# A nanobody against a DUF2188 domain-containing protein

The target was a DUF2188 domain-containing protein from Enterobacteriaceae.

Target sequence: MDNYHITKDGDKWKLQKEGNERPSKTATTKNEIVEEMREFMKDKTGSVKIHKEDGRIQEERTYQRKDDPKKSKG

Starting nanobody, numbered sequentially along the chain: EVQLVESGGGLVQPGGSLRLSCAASGGTLSDSYMGWFRQAPGKEREFVAAIYWSGGITAYADSVKGRFTISADNSKNTAYLQMNSLKPEDTAVYYCAKESGNDYADWGQGTLVTVSS

This is the structural model for those sequences.
């Protein structure tokens, strides 16, 4: 299972996989990086923790590539 | 219950460097975020940087990106903040904090950094 984070990175936002030294995606705004993440995660199984500007976790989204449409996240 | 102790603060000239340490004891830090915050006199406490202990994921405030680097040594339960190219505006008491749930719940007592000629 792959674990990712969306974090503030100076005046930009980044999507980065745990253990990697470089982001998978970057964007200028939070909305843009969230959209990039949705597209990036379409064919992946993992979780994404989305952070506030002050570093606190705001939410976590989970993705399953072959999961049935069970609604474990509403 | 994690206890956090900051160290490494001091007086430094503009353009100088300091490395702050945040040693944690009494608990486990893996799978959590450690953040650095600072508070200058008369100002609200502000976010500086954070790191996820087990994954190396970092976050930085605009004012410090490119100058400060956060890191962690899980074997020592210690987080570090390398501060380069220091400016007088960086003068503050620096606090480390550990995230629990959606909030930073455990805080250190602070270490003073003064950047002045």
């Amino acid at each position: 299972m792959d674990n990712y984070h969306i974090t503030k990175d100076g005046d930009k936002w980044k999507l980065q996989k745990e253990g990697n030294e470089r982001p998978s995606k970057t964007a200028t705004t939070k909305n843009e990086i969230v959209e990039e993440m949705r597209e990036f995660m379409k064919d992946k199984t993992g979780s994404v923790k989305i952070h506030k500007e002050d570093g606190r976790i705001q939410e976590e989204r989970t993705y399953q590539r072959k999961d049935d449409p069970k609604k474990s996240k509403g | 219950e994690v206890q956090l102790v900051e160290s490494g603060g001091g007086l430094v000239q503009p353009g100088g460097s300091l490395r702050l340490s945040c040693a944690a004891s009494g608990g486990t830090l893996s799978d959590s975020y450690m953040g650095w915050f600072r508070q200058a006199p008369g100002k609200e406490r502000e976010f500086v940087a954070a790191i996820y202990w087990s994954g190396g994921i970092t976050a930085y405030a605009d004012s410090v990106k490119g100058r400060f680097t956060i890191s962690a040594d899980n074997s020592k339960n210690t987080a570090y903040l390398q501060m380069n190219s220091l400016k007088p505006e960086d003068t503050a008491v620096y606090y480390c904090a550990k995230e629990s749930g959606n909030d930073y719940a455990d805080w250190g007592q602070g270490t003073l950094v003064t950047v002045s000629s």

All structures and outcomes described here were computed, and none was measured experimentally.

## Trial 1: Y52Q

The binder's Y52, in CDR2, rested against target H5 and E18. With Y52Q, the nanobody was expected to bind less avidly than the starting design. No reliable pose emerged, but glutamine plausibly lacked the broad packing face of the ring.

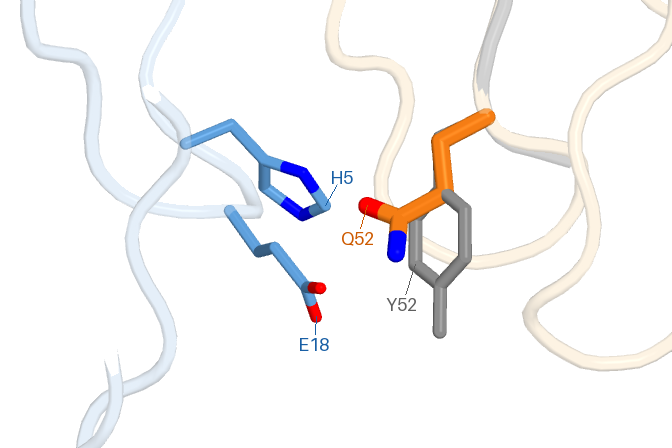
Y52Q overlaid on the earlier pose, with the old side chain gray, the new one orange, and target H5 and E18 blue. Each close-up shows one of several predicted models, with close polar atoms joined by dashes; the text follows the consensus of the predictions, so the two can differ.

## Trial 2: I57P and D103E

Binder I57 in CDR2 lay against target H5, Q16 and E18, while D103 in CDR3 formed a salt bridge with target R56. Checked computationally, I57P with D103E looked like a downgrade. The new contacts were uncertain. Proline may have distorted the backbone, or the longer acid may have fitted poorly.

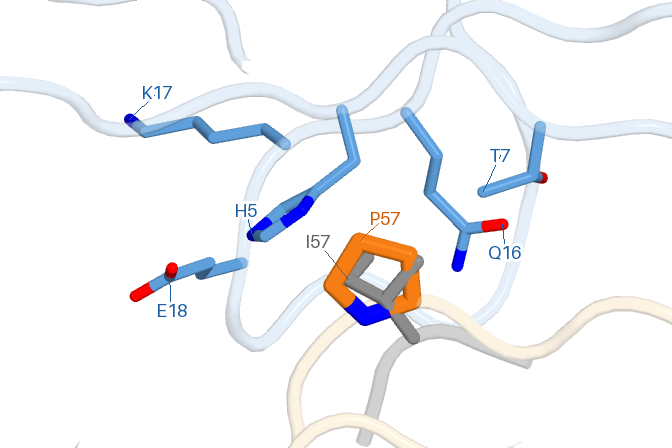
I57P overlaid on the earlier pose, near target H5, Q16 and E18.

## Trial 3: T58L and A59W

In CDR2, T58 hydrogen-bonded to target T7 and K14 through its backbone and to K14 through its side chain, and A59 touched T7. With T58L and A59W, predicted binding moved downward. The variant could not be placed reliably. Loss of the hydroxyl or crowding by tryptophan could have been responsible.

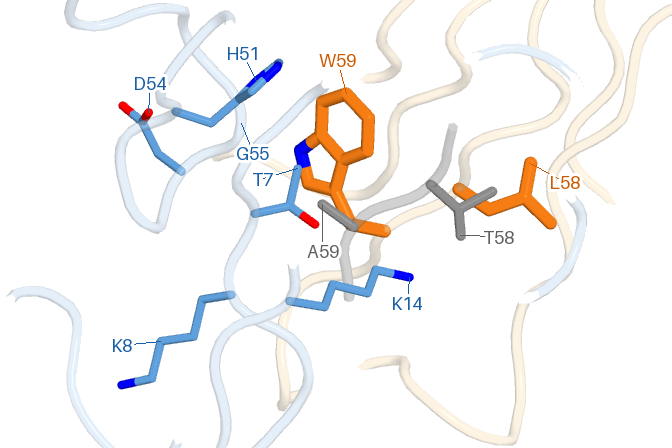
T58L and A59W with target T7, K14 and H51.

## Trial 4: I57S and N102D

These mutations replaced binder I57, which contacted target H5, Q16 and E18, and CDR3's N102, which grazed target R56 and I57. Binding probably deteriorated, according to the prediction. No dependable pose was found. Serine may have offered too little nonpolar surface, although the added acid could also have contributed.

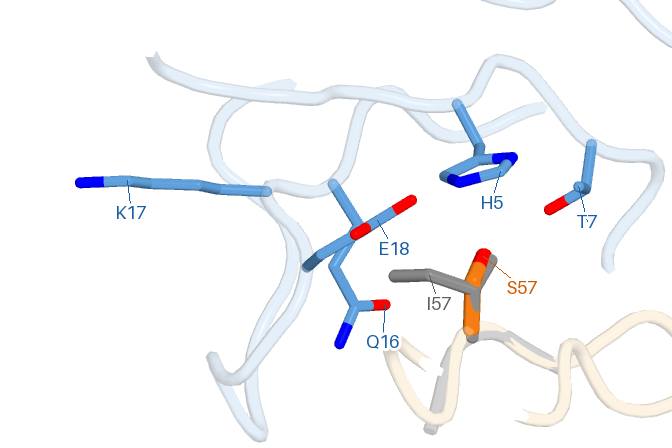
I57S overlaid on the earlier pose, beside target H5, Q16 and E18.

## Trial 5: I57P and N102R

Proline again replaced the isoleucine facing target H5, Q16 and E18, while arginine replaced the asparagine near target R56 and I57. Computed binding came out weaker than for the running best, with the geometry unresolved. Two different partner mutations had now accompanied I57P in a loss, casting suspicion on the proline without isolating it.

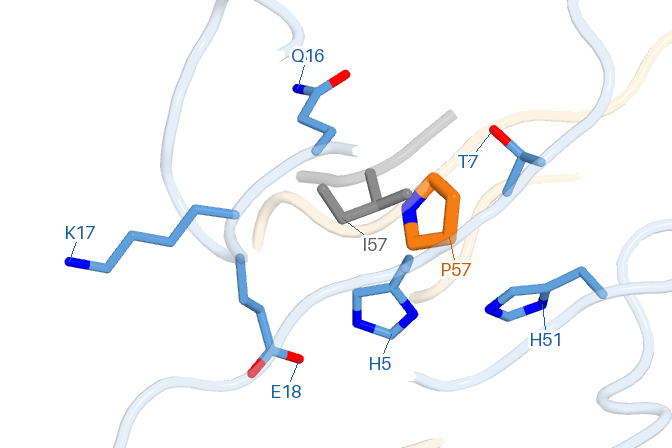
I57P with target H5, Q16, E18 and H51.

## Trial 6: Y52K and I57T

Binder Y52 and I57 shared contacts with target H5 and E18. With Y52K and I57T, the nanobody was expected to bind less avidly than the running best, still the starting design. Its placement was uncertain. Any attraction between lysine and target E18 apparently failed to repay the lost aromatic and aliphatic surface.

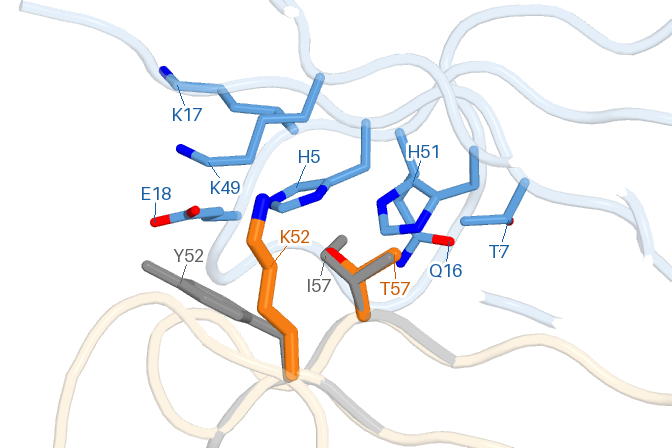
Y52K and I57T overlaid on the earlier pose, near target H5, Q16, E18 and K49.

## Trial 7: Y104W

Y104 in CDR3 lay against target G55 and R56. In the computed comparison, Y104W looked like an upgrade, and it became the running best. Tryptophan kept the packing against R56 and hydrogen-bonded to the backbone of target G55, although binder D103 lost its salt bridge to R56. The indole's larger face and NH donor probably suited this loop, where glycine leaves the backbone accessible.

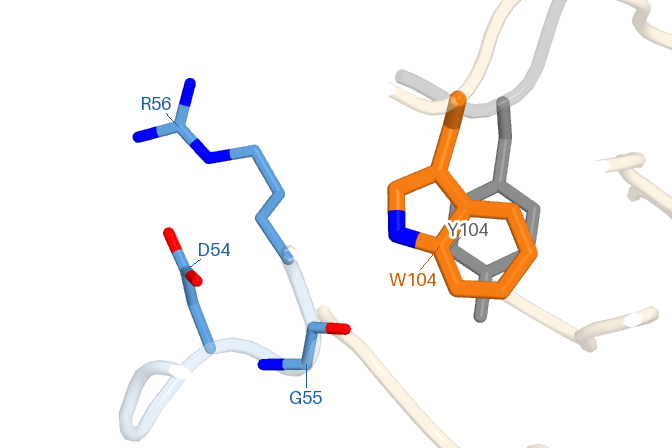
Y104W with target D54, G55 and R56.

## Trial 8: Y52D and I57T

Binder Y52 now touched target K49 as well as H5 and E18, and binder I57 still met H5, Q16 and E18. With Y52D and I57T, predicted binding fell steeply. No trustworthy pose resulted. Both mutations reduced packing surface, and aspartate may also have been repelled by target E18.

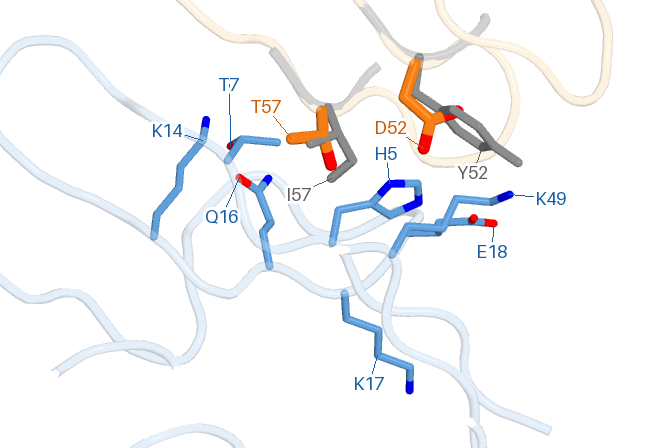
Y52D and I57T overlaid on the earlier pose, near target H5, Q16, E18 and K49.

## Trial 9: Y52Q

Glutamine replaced the ring contacting target H5, E18 and K49, this time in the binder carrying W104. For this variant, binding was predicted to deteriorate greatly. Its contacts could not be assigned, but the gain in CDR3 had evidently not made the CDR2 tyrosine dispensable.

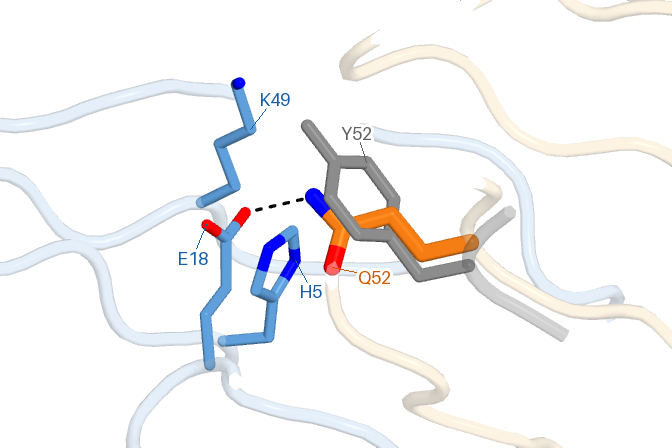
Y52Q with target H5, E18 and K49.

## Trial 10: I57Q and W104H

Binder I57 packed against target H5, Q16 and E18, while W104 engaged the target's G55 backbone and R56. With I57Q and W104H, modelled binding came out far weaker than for the running best. No clear pose was obtained. Histidine can donate a hydrogen bond but is smaller than tryptophan, and glutamine is more polar than isoleucine, so either patch could have suffered.

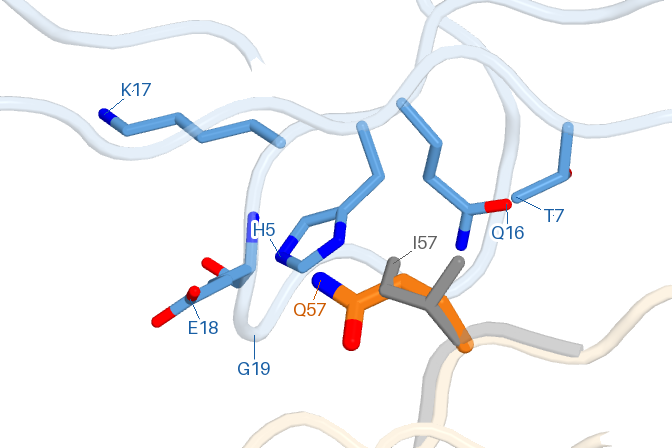
I57Q overlaid on the earlier pose, beside target H5, Q16 and E18.

## Trial 11: Y52R and G55T

In CDR2, Y52 contacted target H5, E18 and K49, and the binder's G55 only brushed target G19. With Y52R and G55T, the nanobody was expected to bind far less avidly than the running best. The arrangement was unresolved. Arginine may have substituted poorly for the ring, or threonine may have strained a turn that relied on glycine's flexibility.

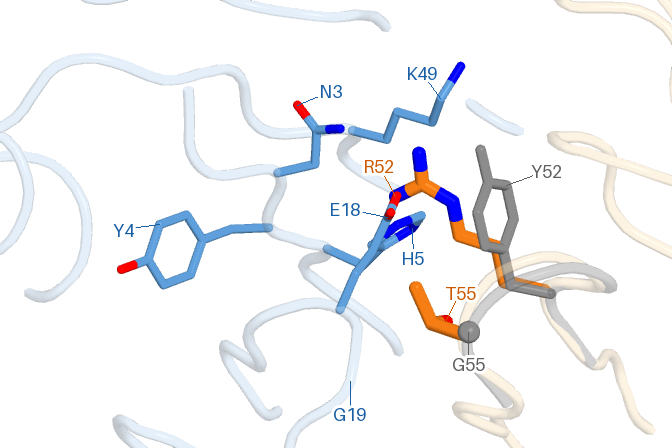
Y52R and G55T overlaid on the earlier pose, near target H5, E18, G19 and K49.

## Trial 12: A59Q

The methyl group of binder A59 sat against target T7. Assessed computationally, A59Q looked like a step down and gave no convincing pose. Together with the earlier variant containing A59W, this suggested limited room for a larger side chain.

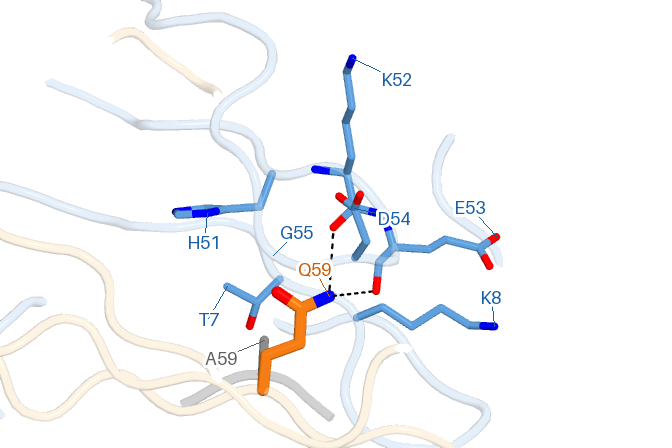
A59Q with target T7, H51, D54 and G55.

## Trial 13: Y33D and N102K

Y33 in CDR1 hydrogen-bonded to target H5 and H51 and packed against both, as well as target I57. Binder N102 also touched that isoleucine. With Y33D and N102K, predicted binding rose sharply, and both were carried forward alongside W104.

D33 only grazed target I57, while K102 kept the packing there. Binder Y52 left target E18, gained contacts with T7 and H51, and hydrogen-bonded to the target's G55 backbone. Binder T58 lost its side-chain hydrogen bond to target K14, and binder E99 stopped packing against target I57. Removing one tyrosine may have let the other settle into a better site beside H51, although neither mutation was tested alone.

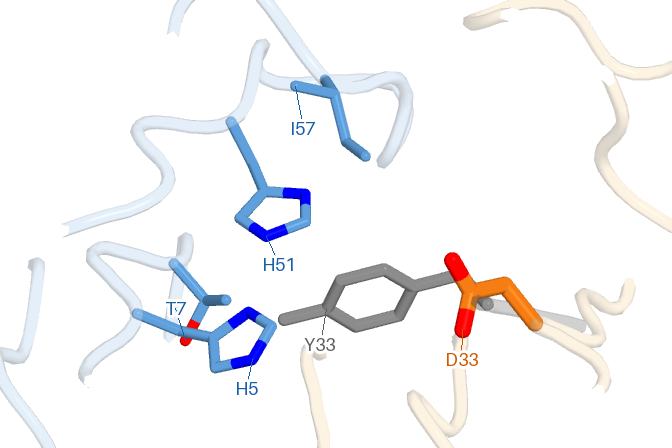
Y33D with target H5, T7, H51 and I57.

## Trial 14: Y52Q

Binder Y52 now lay against target T7, H51 and G55 and bonded to that glycine's backbone. For the Y52Q variant, binding probably worsened greatly, by the prediction. No reliable pose remained. Glutamine can form hydrogen bonds, but presumably lacked the reach and flat surface that tyrosine supplied in either setting.

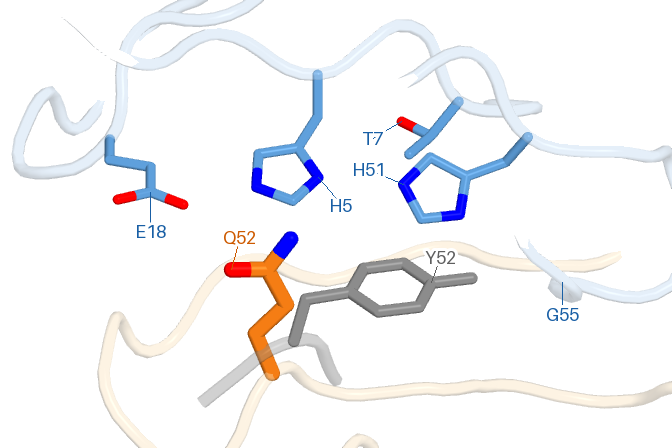
Y52Q overlaid on the earlier pose, near target T7, H51 and G55.

## Trial 15: Y52Q and G101A

The same replacement of the ring at target T7, H51 and G55 was paired with a mutation of CDR3's G101, which had no persistent target contact. Computed binding came out far weaker than for the running best. The contacts were again uncertain, and alanine apparently could not compensate for the missing tyrosine.

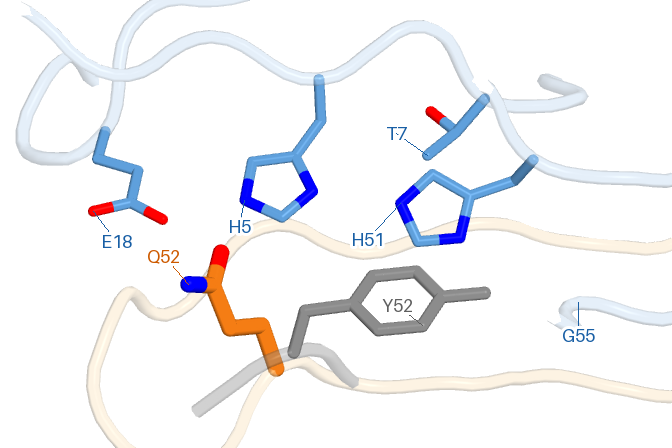
Y52Q overlaid on the earlier pose, with target H5, T7, E18, H51 and G55.

## Trial 16: D33N and E99I

Binder D33 scarcely reached target I57, while E99 in CDR3 hydrogen-bonded to that residue's backbone. With D33N and E99I, the nanobody was expected to bind more avidly than the running best, and both mutations were kept.

N33 made no lasting contact, whereas I99 packed against target I57 and binder K102 gained a backbone-to-backbone hydrogen bond with it. Binder W53 gained packing against target E18 and G19, while binder G55 lost its backbone bond to G19. Pairing two isoleucines plausibly helped, as might removing two negative charges near the interface, but the mutations' contributions were not separated.

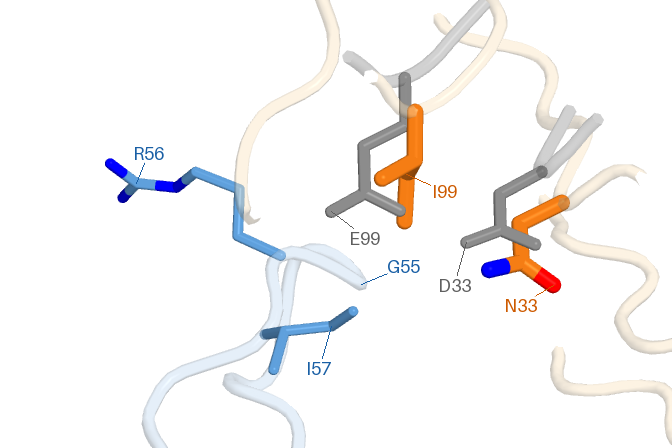
D33N and E99I with target G55, R56 and I57.

## The design with Y33N, E99I, N102K and Y104W

The design from trial 16 was the best overall. It was predicted to bind far better than the starting nanobody, with moderate confidence in the modelled interface.

Final sequence: EVQLVESGGGLVQPGGSLRLSCAASGGTLSDSNMGWFRQAPGKEREFVAAIYWSGGITAYADSVKGRFTISADNSKNTAYLQMNSLKPEDTAVYYCAKISGKDWADWGQGTLVTVSS

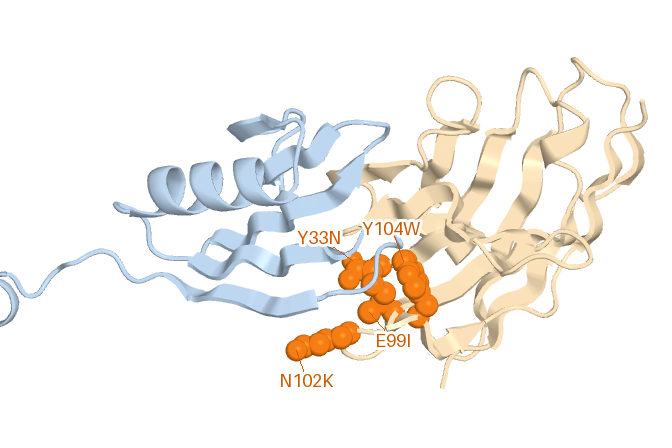
The whole final complex, with the target pale blue, the binder pale orange, and the side chains from Y33N, E99I, N102K and Y104W as orange spheres.

## What the target wanted from a binder

In CDR2, the predictions favored tyrosine at 52, packed against target T7 and H51 and bonded to the target's G55 backbone. They also favored keeping alanine at 59 and isoleucine at 57, the latter against target H5, Q16 and E18. Binder W53 at target E18 and G19, backbone bonds from binder G56, T58 and Y60, and a salt bridge from binder K65 to target D9 extended the modelled interface, though none was tested alone.

In CDR3, they favored side chains able to pack along the target's D54 to I57 loop: isoleucine at 99, lysine at 102 and tryptophan at 104, which finally bonded to the backbone of target D54 and lay against G55. Only the tryptophan's benefit was isolated. The other two arrived with mutations at binder position 33, where the better designs carried a small polar residue in place of a well-connected tyrosine.

The predictions argued against replacing binder Y52 or enlarging A59. Proline or polar residues at binder position 57 were also disfavored, although that evidence came entirely from paired mutations.